A binder at this site on a Fis family transcriptional regulator has to cover a largely helical surface where greasy and charged side chains sit close together. Methionine, isoleucine and phenylalanine offer nonpolar contact, while nearby acids and arginines need polar partners if they are buried. The structures and binding effects described here are plausible, but all are computed rather than measured.

The target sequence is: MCGVGFAHDAFSTIDTMARTIPFARTAAAARARRNKTLLLPMPRTEADRICLQVHIALDAMRRGTGTASAAQTLCQAMILTGLLAEAGYGEATFEQMRNAEDVISAAFDRGQDSGVWSLDEQGFQQFAVIVSTYDRQLHRAPLAAVADASDRLERFRGGESFEQVARKRA

The starting binder is a nanobody, numbered sequentially rather than by an antibody scheme: EVQLVESGGGLVQAGESLRLSCAASGSISYHSIMGWYRQPPGKQREGVAAIVGRRIPFYAESVKGRFAISKANAKNTVYLQMNSLRPEDTAVYYCKVDTARGDYWGQGTQVTVSS

Modelled complex:
């Protein structure tokens, strides 16, 4: 259920908002790659900006003023949290990820069925664990790791060709 | 090392269904992305569907609403249920596991859909 209603329209519709999570669009990010600063975390101001967008989305979902875009932002943050944890940056237990997946899936089901994009208090608390982890990951993980996780996610959005992107080995 | 074994391909008529399976051996993180790609005759390989974690799927526009991807974590197995098949779905279907360390591909299974 979540998958069908989730996979294409929401991601495609708000792709411009999703681009605020990938860091590759800034002049600072371009310079960092050239200067081998990709081994350092992204600039604090950039991490704070991305995290603020995620926290705003989470708050909107809690307060009952959420949108498909807010839910999409949260889902992307959740996916990136898992990819960064897989790469060795931060911890996200199976239980934490399962809870967050269930929370966001239910939120998409409600939003697509009724137009109401919200989390109840339990869902908010469970998802907030992931947002806290993501916040720490963005502030501590190397810029290269975040870029790689973002690139891995982008390969599957929109149904574009999946060929030709070389994957860095950890 | 991850090894992938696809099964379930075959010859069917338009409108029929097939279910592909991909069993993975070796250690795969819960967070890895598993999915299906296909290569139609004379064309480049293209993405079909992917699943992240336990239940977050992505689909190519051409298969949305007809195909469903799912995963059995206990078996390290991903499935592709292909309904309402069309001749243009004819391709070799490949399983892929996308990990932080790199990609792993299966050998492919032929799906042929006749008119």
């Amino acid at each position: 259920m979540c998958g069908v209603g989730f996979a294409h329209d929401a991601f495609s519709t708000i792709d411009t908002m999703a681009r605020t999570i990938p860091f590759a669009r800034t002049a600072a990010a371009a310079r960092a790659r050239r200067n081998k600063t990709l081994l350092l975390p992204m600039p604090r101001t950039e991490a704070d900006r991305i995290c603020l967008q995620v926290h705003i989305a989470l708050d909107a979902m809690r307060r009952g003023t959420g949108t498909a875009s807010a839910a999409q932002t949260l889902c992307q943050a959740m996916i990136l949290t898992g990819l960064l944890a897989e790469a060795g940056y931060g911890e996200a237990t199976f239980e934490q990820m399962r809870n967050a997946e269930d929370v966001i899936s239910a939120a998409f089901d409600r939003g697509q069925d009724s137009g109401v994009w919200s989390l109840d208090e339990q869902g908010f608390q469970q998802f907030a664990v992931i947002v806290s982890t993501y916040d720490r990951q963005l502030h501590r993980a190397p810029l290269a790791a975040v870029a790689d996780a973002s690139d891995r996610l982008e390969r599957f959005r929109g149904g574009e060709s999946f060929e030709q992107v070389a994957r860095k080995r950890a | 090392e991850v090894q992938l074994v696809e099964s379930g391909g075959g010859l069917v008529q338009a409108g029929e269904s097939l279910r592909l399976s991909c069993a993975a051996s070796g250690s795969i993180s819960y967070h890895s992305i598993m999915g299906w790609y296909r290569q139609p005759p004379g064309k480049q390989r293209e993405g079909v569907a992917a699943i992240v974690g336990r239940r977050i799927p992505f689909y190519a526009e051409s298969v949305k609403g007809r195909f469903a991807i799912s995963k059995a974590n206990a078996k390290n197995t991903v499935y592709l249920q292909m309904n309402s098949l069309r001749p243009e779905d004819t391709a070799v279907y490949y399983c892929k596991v996308d990990t932080a360390r790199g990609d792993y591909w299966g050998q492919g299974t032929q799906v042929t859909v006749s008119s």

The first design combines Pro57Ile and Tyr59Phe in CDR2 with Arg101Ser in CDR3. Pro57 rests on the target's Gly3, Tyr59 grazes Gly3 and Ala7, and Arg101 skims Arg169. The result comes out far behind the start in the prediction. The binder shifts, with Ile57 against Arg167, Phe59 near Val165 and Ser101 without a steady partner. Its Val52 and Phe58 lose target Ile79 and Leu153 respectively, a possible cost that cannot be assigned to one swap.

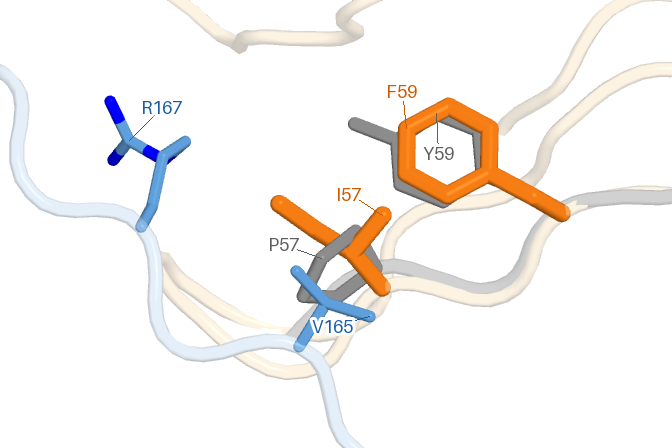
Tyr59Phe and Pro57Ile near target Val165 and Arg167, with old side chains gray (laid onto the new pose), new ones orange and target residues blue. The close-ups each come from a single predicted structure, whose polar contacts are dashed; the text goes by what most predictions agree on, which may be fewer bonds.

His31Ser changes a CDR1 residue lying against the target's Gly82, Glu86 and Met97. In the prediction it comes out ahead and becomes the current lead. Ser31 hydrogen-bonds to the Gly82 backbone, while the binder's Ser29 gains a bond to Glu86 and its Tyr30 reaches Arg98. Glycine leaves the helix backbone exposed, which probably suits a short hydroxyl side chain better than a ring.

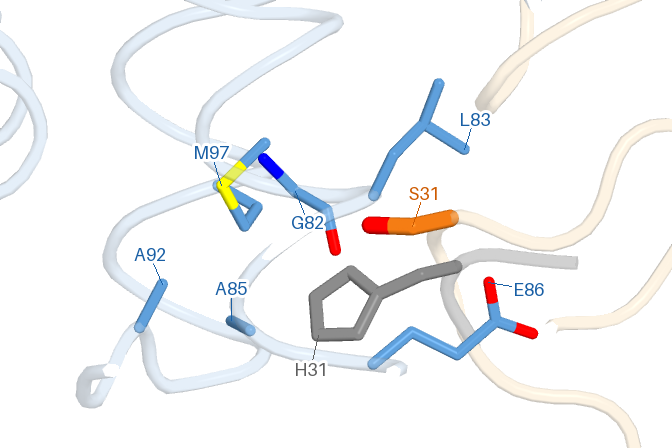
His31Ser beside target Gly82, Glu86 and Met97.

Ile33Trp enlarges a CDR1 side chain that touches target Leu83 and Phe156. This design falls far behind the current lead in the prediction. No reliable pose emerges, so contacts cannot explain the loss, though the indole may be hard to fit with the interface arranged as it is here.

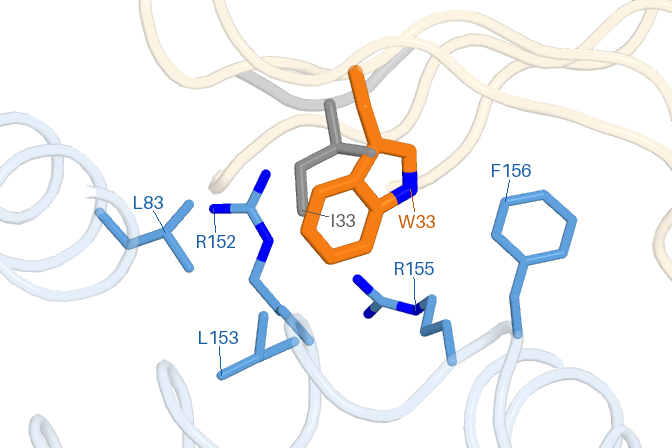
Ile33Trp near target Leu83, Arg155 and Phe156.

Asp98Ile replaces the CDR3 acid that forms salt bridges with target Arg152, Arg155 and Arg169, and whose backbone also bonds to Arg152. The prediction puts it far behind. The binder finds no dependable placement, plausibly because a hydrocarbon cannot balance the clustered positive charge.

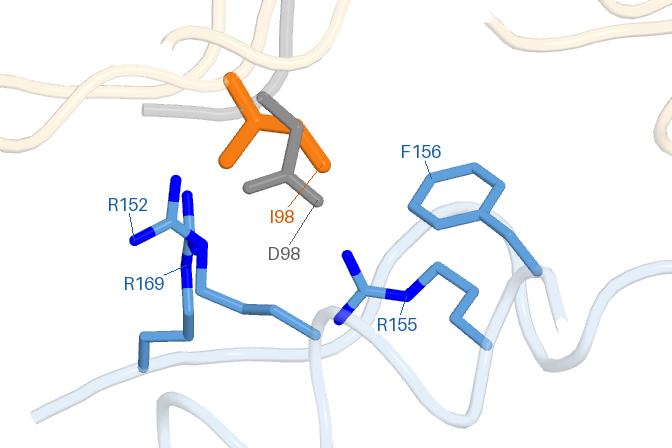
Asp98Ile, laid onto the earlier pose, near target Arg152, Arg155 and Arg169.

Ala50Met, Val52Tyr and Ile56Thr together rework CDR2. Ala50 touches target Phe156 and Phe162, Val52 touches Ile79, and Ile56 lies against Phe11, Ile79 and Glu101. This design comes out ahead in the prediction, and all three swaps join Ser31 in the current lead. In a shifted pose, Met50 keeps Phe156, Tyr52 spans Met78, Ile79 and Phe156, and Thr56 meets Cys2 and bonds to Glu101 through both backbone and side chain. Framework Gly47 gains a backbone bond with target Gly159. Fuller nonpolar cover and a hydroxyl for the acid may both help, but this design cannot separate them.

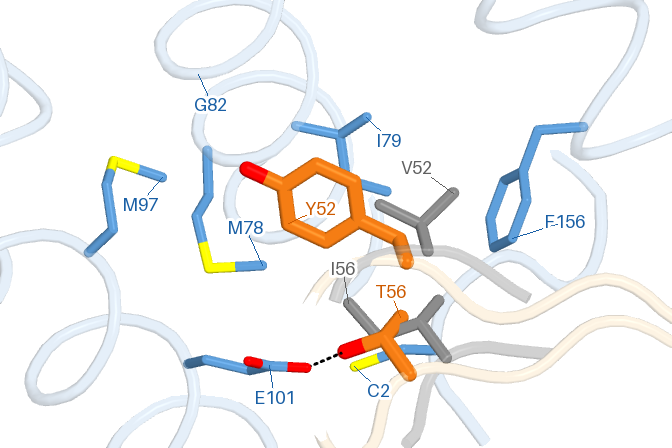
Ile56Thr and Val52Tyr among target Met78, Ile79, Glu101 and Phe156.

The next design carries Tyr52Leu, Pro57Tyr and Asp98Val. It replaces the ring spanning Met78, Ile79 and Phe156, a proline that now just brushes Phe156, and the acid paired with Arg152 and Arg155. Together the swaps land far behind in the prediction. Leu52 misses Met78, Tyr57 meets Ala7, Val98 hardly reaches the arginines, and binder Ser31 loses its bond to Gly82. The missing salt bridges and reduced packing are both likely costs.

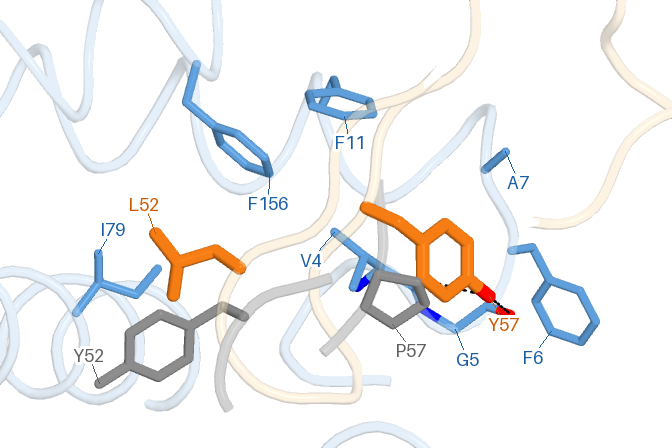
Tyr52Leu and Pro57Tyr near target Ala7, Ile79 and Phe156.

Ser31His, Tyr52Val and Thr56Ile restore three starting residues, replacing the serine bonded to Gly82, the tyrosine over the nonpolar patch and the threonine bonded to Glu101. In the prediction, the reversal comes out far behind. His31 bonds to the backbone of target Ala92 instead, Val52 keeps only Ile79, and Ile56 settles against Ile14, Met78 and Ile79 without the Glu101 bonds. Met50 remains, so it appears unable to sustain the gains alone.

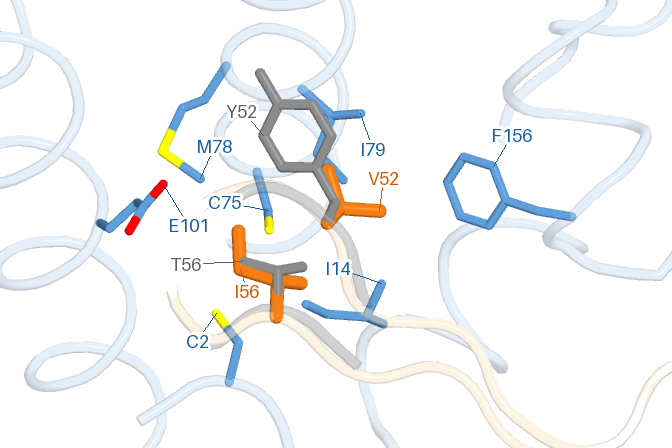
Thr56Ile and Tyr52Val near target Met78, Ile79 and Glu101, with the old binder laid onto the new pose.

Ile33Thr and Tyr52Leu shrink two side chains that share target Phe156, the first also touching Leu83 and the second Met78 and Ile79. The pair trails the current lead by a wide margin in the prediction. With no trustworthy pose, thinner cover of the nonpolar patch is only a suggested cause.

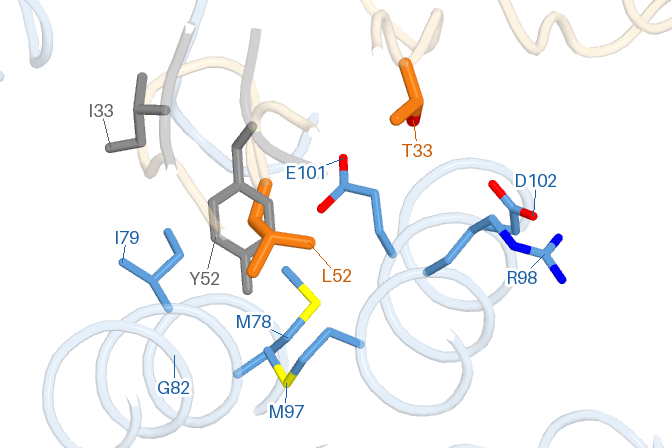
Tyr52Leu and Ile33Thr, with target Met78, Ile79, Gly82 and Met97.

Phe58Leu and Ala100Leu alter CDR2 and CDR3. Phe58 lies along target Phe156, Arg157 and Gly158, while Ala100 nestles against Glu86 and Ala87 and bonds to Glu86 through its backbone. The prediction leaves this design far behind. Both positions change partners, Leu58 going to Gln72, Gln76 and Ile79, and Leu100 to Arg152, while binder Ser29 loses Glu86. Losing a flat ring or crowding a snug spot could each displace the binder.

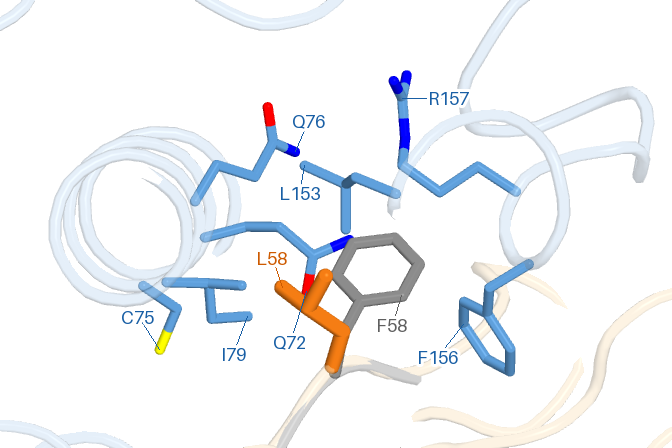
Phe58Leu near target Gln72, Gln76, Ile79 and Phe156, with the old binder laid onto the new pose.

Tyr52Leu alone replaces the CDR2 ring that contacts Met78, Ile79 and Phe156. It comes out far behind in the prediction. Leucine keeps Ile79 and Phe156 but loses Met78, and the shifted binder gives up the bonds from Ser31 to Gly82 and from Gly47 to Gly159. Being nonpolar is evidently not enough here, and tyrosine's reach probably helps set the whole pose. This swap could also account for the losses in the earlier combinations containing it.

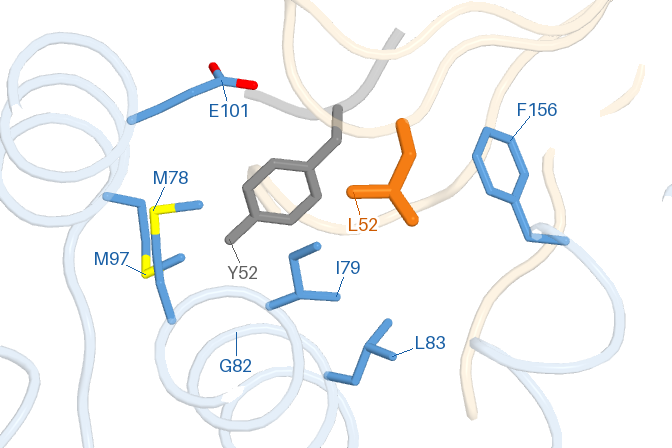
Tyr52Leu beside target Met78, Ile79 and Phe156.

Pro57Thr changes the CDR2 proline that only brushes target Phe156. The design comes out about level in the prediction, and the current lead stays. Thr57 makes a backbone-to-backbone bond with Cys2, while the binder's Arg55 trades its salt bridge from Asp102 to Asp109. The gains and losses may simply cancel.

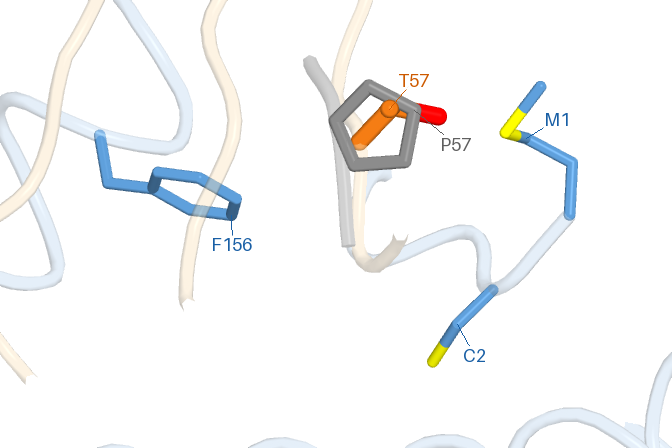
Pro57Thr near target Met1, Cys2 and Phe156.

Ile51Val, Arg55Thr and Phe58Trp all lie in CDR2. Ile51 grazes Phe156; Arg55 touches Glu101 and Ser105, bonds to Glu101 by its backbone and pairs with Asp102; Phe58 covers Phe156 through Gly158. The prediction finds little to choose between this design and the current lead, which is kept. Val51 stays peripheral, Thr55 keeps the backbone bond and adds a side-chain bond to Glu101, and Trp58 retains the ring contacts while bonding to the Arg157 backbone. These new bonds may offset the lost salt bridge.

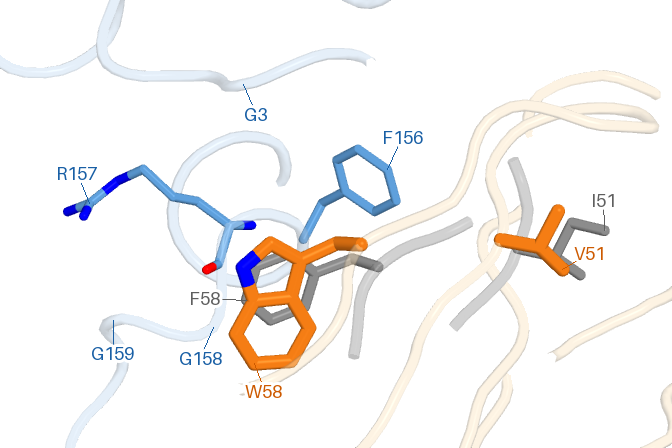
Phe58Trp and Ile51Val near target Phe156, Arg157 and Gly158.

Tyr30Trp and Arg55Leu replace two polar side chains. Tyr30, in CDR1, lies on target Phe94, Met97 and Arg98 and hydrogen-bonds to Glu101, while Arg55 pairs with Asp102. This design ends up far behind in the prediction. Trp30 holds Phe94 and Met97 but loses Arg98 and the Glu101 bond. Leu55 keeps its backbone bond and touches Glu101 and Ser105, but cannot form a salt bridge. Stripping polar partners from these acids is a likely cause, though neither swap is tested alone.

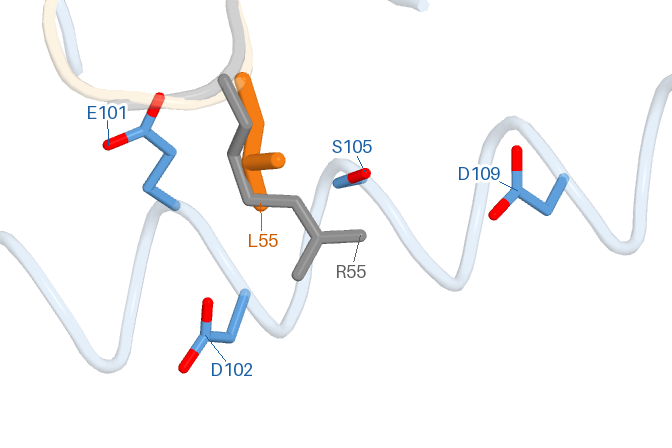
Arg55Leu near target Glu101, Asp102, Ser105 and Asp109.

Tyr52Met, Gly53His and Asp98Gln replace the ring on the nonpolar patch, a neighboring glycine that skims Glu101, and the acid facing Arg152 and Arg155. Once again the prediction places the design far behind. No convincing pose forms, so the causes cannot be separated, but the result fits the earlier losses on replacing Tyr52 or Asp98.

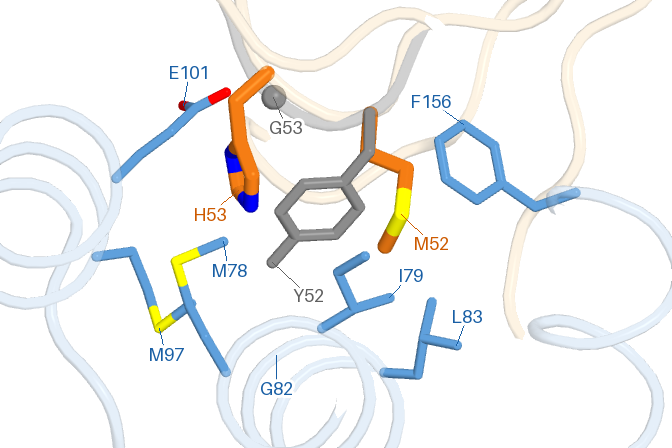
Tyr52Met and Gly53His, laid onto the earlier pose, near target Met78, Ile79, Glu101 and Phe156.

Ile33Trp and Pro57Thr are next combined, replacing the isoleucine on Leu83 and Phe156 and the proline at the edge of Phe156. The pair comes out ahead in the prediction and becomes the current lead. The pose shifts, Trp33 lies against Arg155 and Phe156, Thr57 lightly touches Cys2, Gly3 and Phe156, and binder Arg55 switches to Asp109. An indole suits both an aromatic neighbor and arginine's flat cationic group. Pro57Thr alone made little difference, which points to Trp33 or to the pairing. Since Ile33Trp lost badly before CDR2 was reworked, its value probably depends on those surroundings.

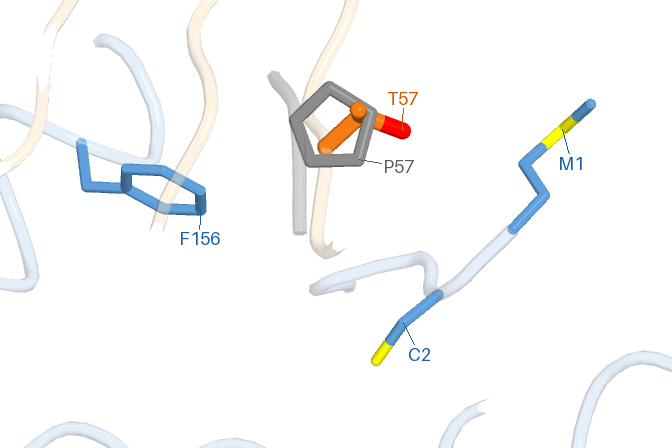
Pro57Thr near target Met1, Cys2 and Phe156.

This design is the best overall, coming out far ahead of the start in the prediction, with a confidently modelled interface. It carries His31Ser, Ile33Trp, Ala50Met, Val52Tyr, Ile56Thr and Pro57Thr: EVQLVESGGGLVQAGESLRLSCAASGSISYSSWMGWYRQPPGKQREGVAMIYGRRTTFYAESVKGRFAISKANAKNTVYLQMNSLRPEDTAVYYCKVDTARGDYWGQGTQVTVSS

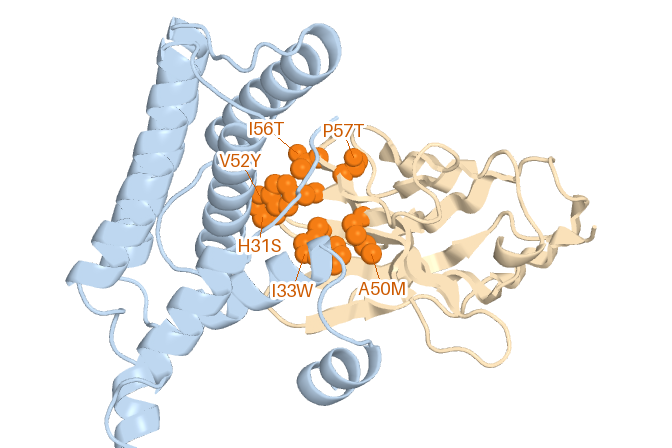
The whole final complex, with the target pale blue, the binder pale orange and side chains that differ from the start as orange spheres.

The predictions favor broad, largely aromatic cover of the target's Met78, Ile79 and Phe156. The binder's Tyr52 is the best-supported part of this, joined by Met50, a ring at 58 and, in the reworked setting, Trp33. Around that core they favor a small hydroxyl at binder position 31 for the Gly82 backbone, and Asp98 for target Arg152 and Arg155. In the modelled interface, binder Tyr30, Arg54, Arg55 and Thr56 answer the acids Glu101, Asp102 and Asp109, while Ser29, Ser32 and the Ala100 backbone bond to Glu86. Position 57 accepts proline or threonine, and 55 tolerates threonine in at least one combination.

The predictions argue against smaller aliphatic side chains at 52, removing the charge at 98 and, less certainly, making the partners of the target's acids more hydrophobic or putting leucines at 58 and 100. They favor judging a bulky residue together with its neighbors, since the same swap can fall behind in one setting and belong to the best design in another.